# Recognizing a strand edge on a Chryseobacterium hydrolase

An exposed β-strand poses a double problem: its backbone needs hydrogen-bond partners, while the nonpolar side chains around it need cover. On this alpha/beta hydrolase from Chryseobacterium, such a strand lies between helices, and the binder is a 63-residue miniprotein. All structures here are modeled, so every effect on binding is a prediction rather than a measurement.

Target sequence: MKKQIDSLMKKGIKAGNITVVGTSQGGYIAQYVSYYEKNPQLKFVFIGATFKDDSPEKDKNFRLYGRILSITEKSDDGHVPLSQEQRFIRSDIKEFKEIELNTGLNHGFLFKALNDWIIPAKDWASRN

Starting binder: SKNKILVKSEPSNDEEENKKFLEKVEKIRKKVKASGKGYVVRMIGPAKKEYRDSILKFLESFV

Here is the predicted structure of the unmutated complex.
Amino acid sequence: MKKQIDSLMKKGIKAGNITVVGTSQGGYIAQYVSYYEKNPQLKFVFIGATFKDDSPEKDKNFRLYGRILSITEKSDDGHVPLSQEQRFIRSDIKEFKEIELNTGLNHGFLFKALNDWIIPAKDWASRN
Amino acid sequence: SKNKILVKSEPSNDEEENKKFLEKVEKIRKKVKASGKGYVVRMIGPAKKEYRDSILKFLESFV
């Protein structure tokens, strides 16, 4: 939610110390937070959230901003690597990391407390 | 900046489970605050309570 992020920055919290983590549909919301904030210092983690032909990909005006970690699962049907999507390519993100897991759990990998996504997400949020 | 963890999850139909979840989040937030590390995490997830164990484990990783 853009209003909550703006409120934190008005209180003096630096954008580079703020991380928005979105899983599944929460990752769809987090991508729109990235777009509406337009702030290259904010950090984002999208987990299981880059689905084929969703609205961010269909909207040619959509742009991602910020410092982005994208985590996907190879067996998650309909997922796509964010790095190959137009939503990412046209955004020219400078700080980006992509992790493709291979757990075999399809979308259900998010129901498990796996270090495979927890540790990278925690590390991204703890940078600086 | 002080440690701050903000969690947004869609409410479930089970108000007692929502209360227990939020109590666990607050316990973790206090432990993170006591550690003195300064960062802010806003987590956005789907409403299903099946995600809540994974959310709690993620938040605990900051302690």

Initially, the binder's second strand pairs with target N17, T19, V21 and T23, while its second helix covers target residues from L110 to A125. Each mutant is built on the current lead, beginning with this design. Residues belong to the binder unless marked as the target's.

## The second strand and its neighboring helix

M43R+D53E+F58S changes M43, against target V21; D53, grazing target A113; and F58, nestled among target V21, W117, I118, A121 and K122. After these changes, predicted affinity falls sharply. No reliable pose emerges, plausibly because serine cannot replace the ring's nonpolar surface.

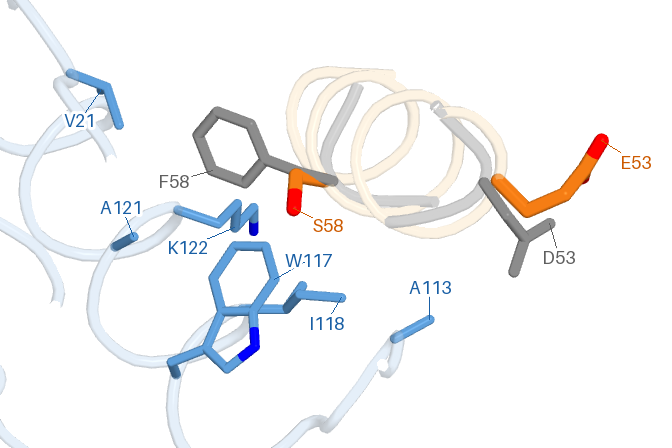
F58S and D53E on the earlier pose near target V21, A113 and W117, with old side chains gray, new ones orange and target residues blue. Throughout, dashed lines are the polar contacts of just the one model drawn; the text counts only contacts that most of the models share.

I44Y+S54L+S61F alters I44, paired with target V21 and T23; S54, hydrogen-bonded to the target backbone from L110 to A113; and S61, against target K122. Under these changes, modeled binding is worse. Placement is uncertain, but leucine cannot make serine's side-chain hydrogen bonds.

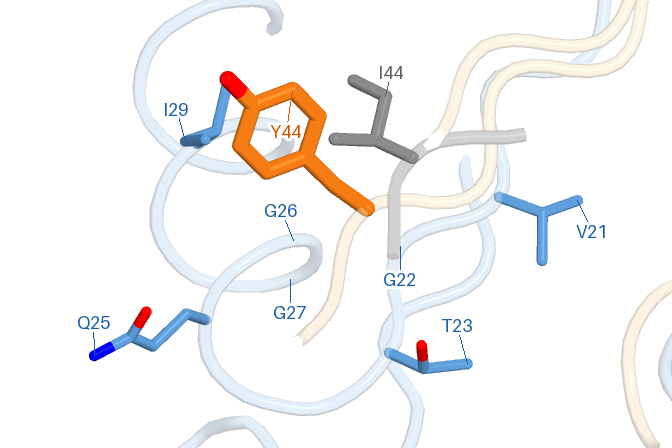
I44Y on the earlier pose near target V21, T23, G26 and I29.

In Y51F+S54V+K57F, the same serine changes alongside Y51, on target L110 and F111, and K57, on target A113. This mutant seems, by prediction, to bind less strongly. It too lacks a dependable pose, perhaps through losing the serine hydroxyl.

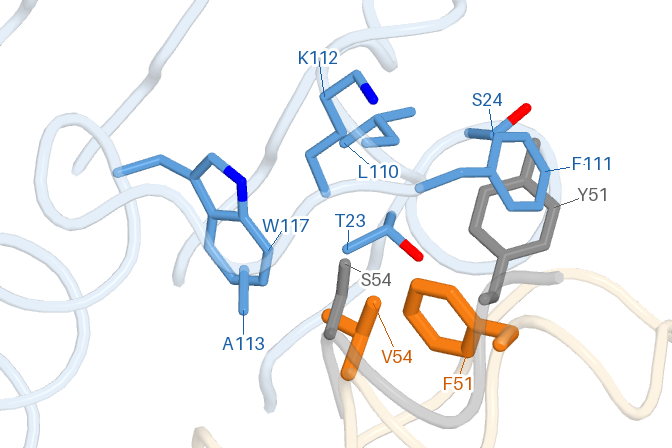
S54V and Y51F near target L110, F111 and W117.

N3D+K33E+Y51I combines that tyrosine with two positions lacking steady contact. The computed verdict is a gain, and this mutant becomes the current lead. D3 touches target L8 and forms a salt bridge with target K11, I51 keeps target F111, and E33 remains uninvolved. The charge pair may help, although no change is isolated.

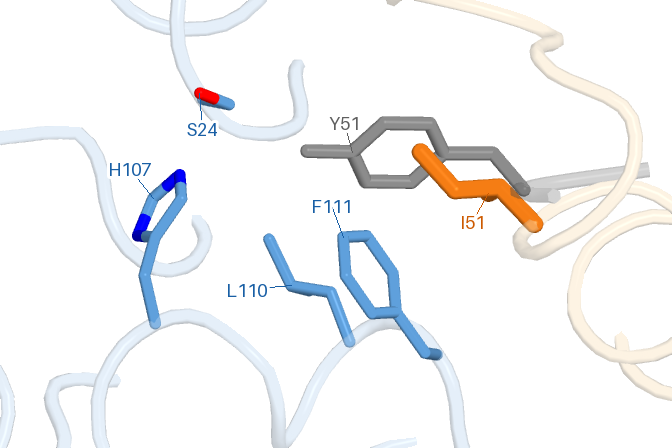
Y51I near target H107, L110 and F111.

M43I+I44Y+S54Q revisits M43 on target V21, the backbone-bonding serine, and I44, now packed among target M1, V20, G26, I29 and A30. The mutant shows greatly reduced predicted binding. No pose is convincing; tyrosine and glutamine may be too large for these sites.

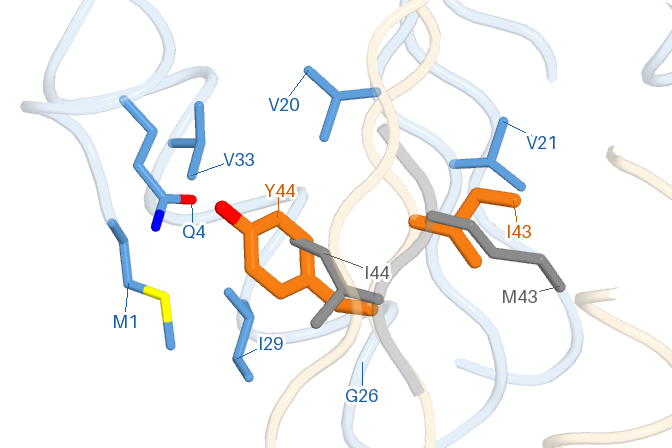
I44Y and M43I near target M1, V20, V21 and I29.

D3E+V40I+M43A changes the salt-bridging aspartate, V40 on target I13 and I18, and M43 again. Afterward, expected affinity drops steeply. E3 loses the bridge, I40 loses backbone pairing with target N17, and A43 scarcely reaches target V21, any of which could contribute.

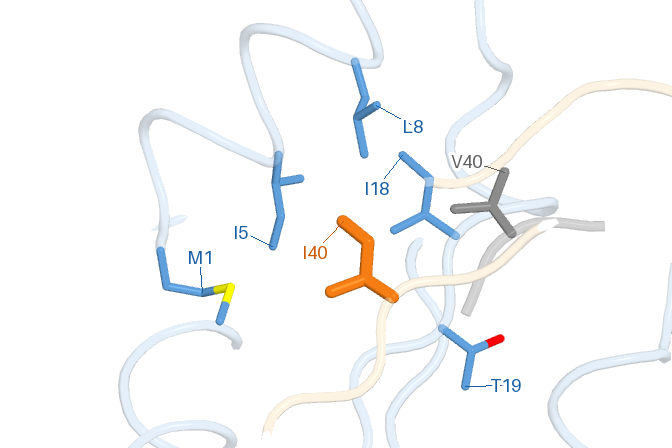
V40I near target L8, I18 and T19, with the old binder laid onto the new pose.

## Along the target strand and its flanks

D3N+K4H+M43Q replaces the aspartate bridging to target K11, a lysine presently without steady contact, and the methionine on target V21. Under these changes, predicted binding is far better, and the mutant becomes the current lead.

The pose shifts, so that the binder's first strand takes over the pairing from its second. H4 bonds to the backbone of target N17 and T19 and packs against target L8 and I13. L6 pairs with target T19 and V21, N3 hydrogen-bonds to target N17, and Q43 has no steady partner. The new pairing probably outweighs the lost salt bridge, although which change triggers it is unresolved.

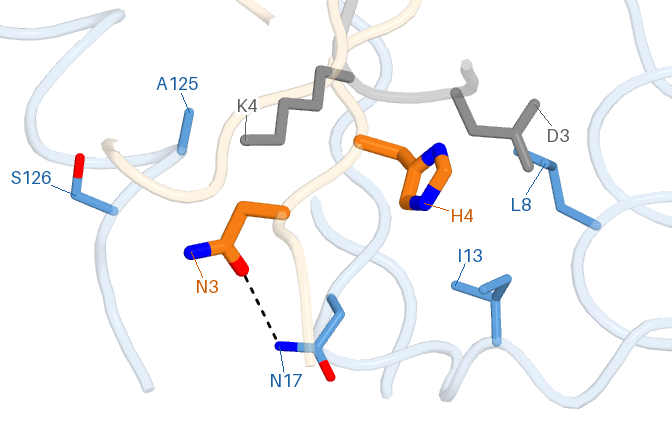
K4H and D3N near target L8, I13 and N17, with the old binder laid onto the new pose.

I5L+L6Y+S54D alters I5 on target A125, L6 on target L8, and the backbone-bonding serine. In the model, it appears to bind far less strongly. Y6 touches more of the target, but D54 loses the bonds to target L110 and F111. A carboxylate cannot donate hydrogen bonds and is probably costly to bury.

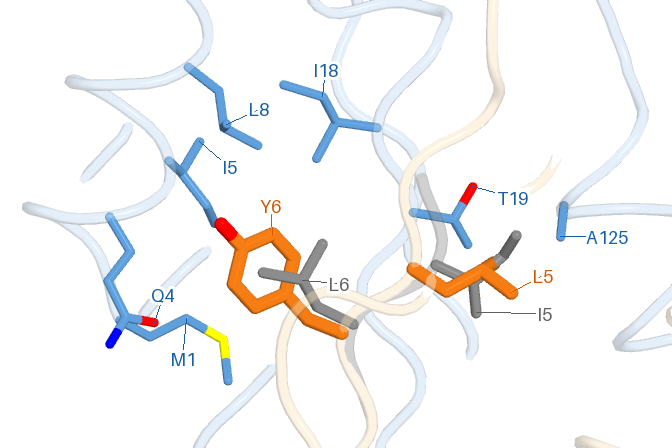
L6Y and I5L near target M1, L8, I18 and A125.

V7I+I51M+F58H changes V7, grazing target M1 and V21; I51, on target T23 and L110; and F58 in its nonpolar hollow. The predicted verdict is a loss. Although I7 and M51 add packing, H58 loses target A121, suggesting that a smaller, polar ring fits poorly.

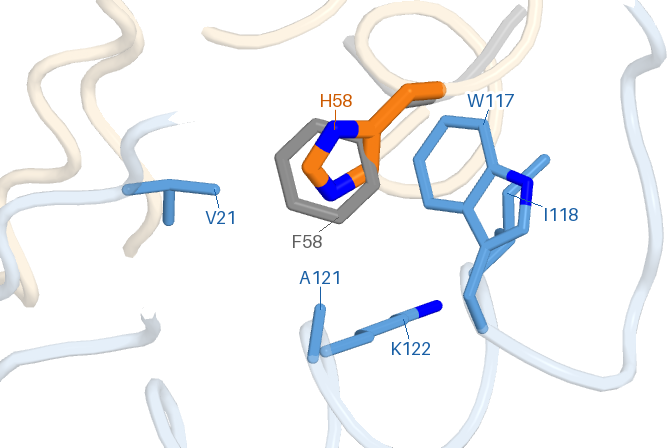
F58H near target V21, W117, I118 and A121.

K2N+S54N+I55V changes the backbone-bonding serine and two residues that brush target N17 and T23, respectively. The mutant shows much weaker computed binding. N54 keeps the hydrogen bonds and adds packing, so its contacts do not explain the drop; elsewhere, N3 loses target N17.

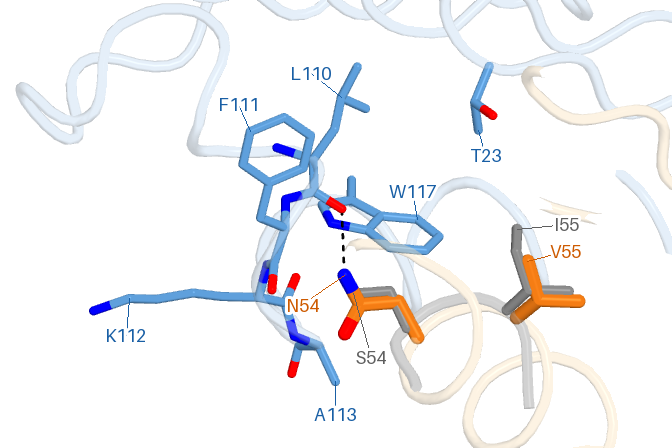
S54N and I55V near target T23, F111 and W117.

## The loop and the rim

S9G+R42K+F62H alters S9, grazing target T23 and G26; R42, grazing target Q4 and L8; and F62, on target K122 and A125. After these changes, predicted affinity declines. G9 and K42 stay marginal while H62 loses target A125, possibly uncovering nonpolar surface.

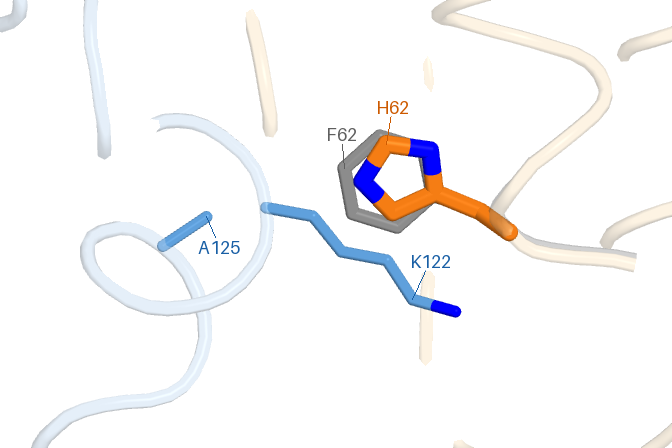
F62H near target K122 and A125.

S9L+E10I+I55F replaces E10, against target S24 and Q25, and two residues skimming target T23. Here modeled binding is worse. L9 settles against target T23, but I10 hardly reaches target Q25 and F55 finds no steady partner. This polar patch may prefer glutamate.

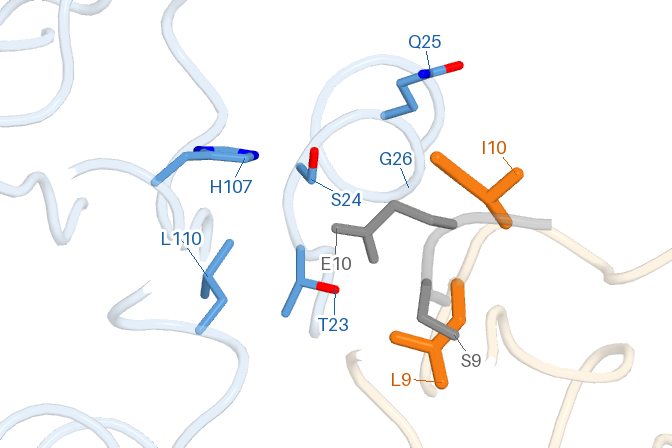
E10I and S9L near target T23, S24 and Q25.

S1T+P11L+I44F changes S1, brushing target N17; P11, on target Q25; and I44, now on target M1. The prediction suggests weaker binding. T1 and F44 gain contacts, while L11 nearly loses target Q25. Proline may help shape the loop.

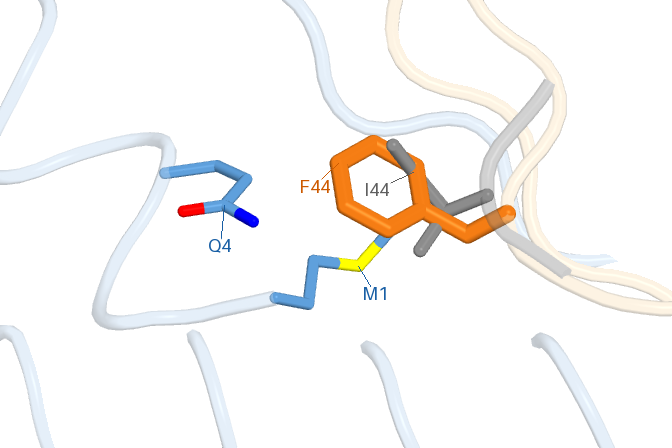
I44F near target M1 and Q4.

L6I+P11S+Y39H replaces that proline, L6 on target L8, and Y39, hydrogen-bonded to target S126. The computed verdict is a loss. I6 and H39 keep their hydrogen bonds, but S11 disengages and both H4 and I6 leave target L8, suggesting that side-chain packing matters alongside pairing.

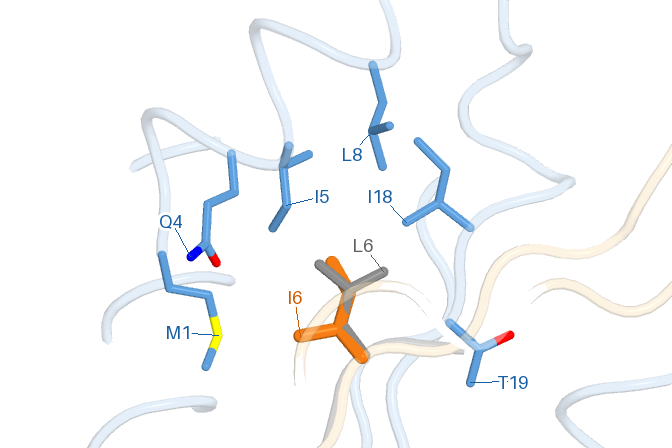
L6I near target M1, L8 and T19.

## The first strand and the helix face

H4R+R42L+I51E changes H4, on target L8 and I13; the marginal R42; and I51, on target T23 and L110. The mutant shows sharply reduced predicted binding. R4 disengages and second-strand pairing returns, with L42 bonding to target T19 and V21. Together, the changes apparently favor the earlier arrangement.

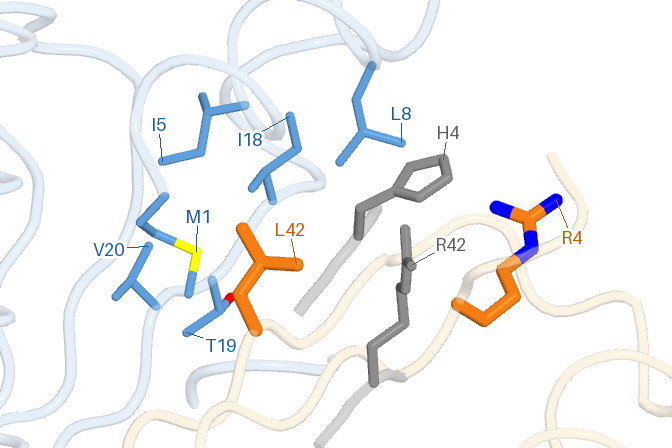
R42L and H4R near target L8, I18 and T19, with the old binder laid onto the new pose.

H4L+E10V+I44F alters the same histidine, E10 on target S24 and Q25, and I44 on target M1. After these changes, expected affinity is far lower. The pose shifts, all three new residues make little or no contact, and K2 approaches the like-charged target K43. Disrupted first-strand pairing is a likely cause.

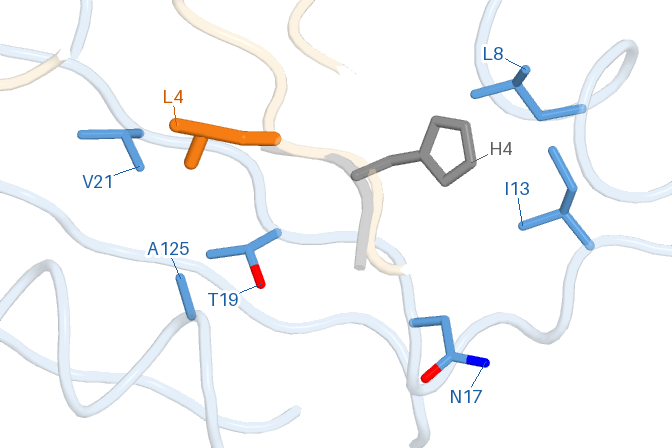
H4L near target L8, I13, T19 and V21.

S9H+K48L+E50M changes S9, skimming target T23, along with K48 and E50, which respectively graze and rest against target F111. Under these changes, computed binding is far worse. H9 hydrogen-bonds to target T23 and M50 retains target F111, while L48 disengages and P11 loses target Q25. These contacts hardly explain so large a loss.

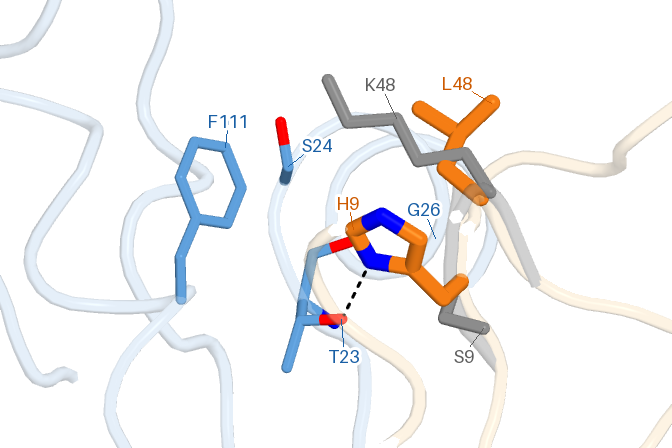
S9H and K48L near target T23, S24 and F111.

K8R+K48R+F58Y alters K48 beside target F111, F58 in its hollow, and K8, which pairs with target V21 and T23 and lies on target M1, G26 and I29. Predicted binding seems about equal, so the current lead stays. R8 preserves lysine's contacts, R48 packs against target F111, and Y58 adds a backbone bond to target A121, while S54 loses its bond to target F111. These conservative changes appear tolerated together.

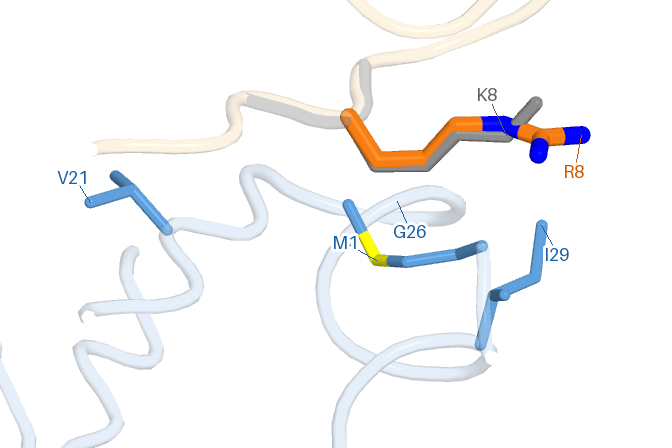
K8R near target M1, V21, G26 and I29.

## The whole interface

The best design comes from the D3N+K4H+M43Q mutant. With position 3 restored, it differs from the start by K4H+K33E+M43Q+Y51I and is predicted to bind far better, with a confidently modeled interface.

Final binder: SKNHILVKSEPSNDEEENKKFLEKVEKIRKKVEASGKGYVVRQIGPAKKEIRDSILKFLESFV

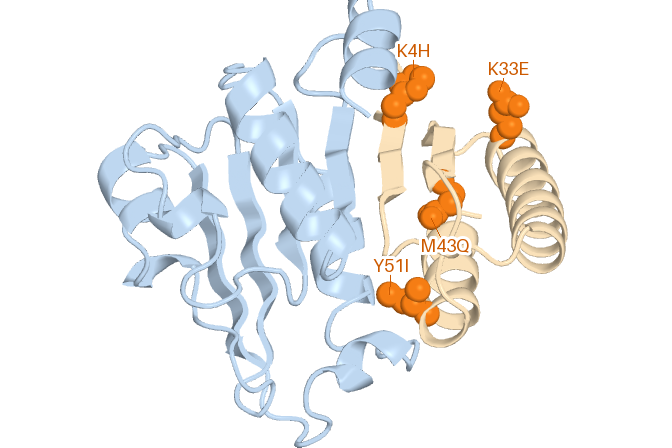
The final complex, with the target pale blue, the binder pale orange and side chains that differ from the start as orange spheres.

Because changes always come in groups, preferences at single positions are inferences. The predictions favor first-strand pairing with the target from N17 to T23: histidine at 4, leucine at 6, and a long lysine or arginine at 8, followed by E10 and P11 against target Q25. On the helix, they favor isoleucine at 51, a small serine at 54 bonding to the target backbone, phenylalanine or tyrosine at 58, and phenylalanine at 62.

They disfavor larger residues at 54, smaller polar replacements at 58 or 62, aromatics at 44, and changes that dislodge the first strand. Added contacts alone do not reliably improve predicted binding.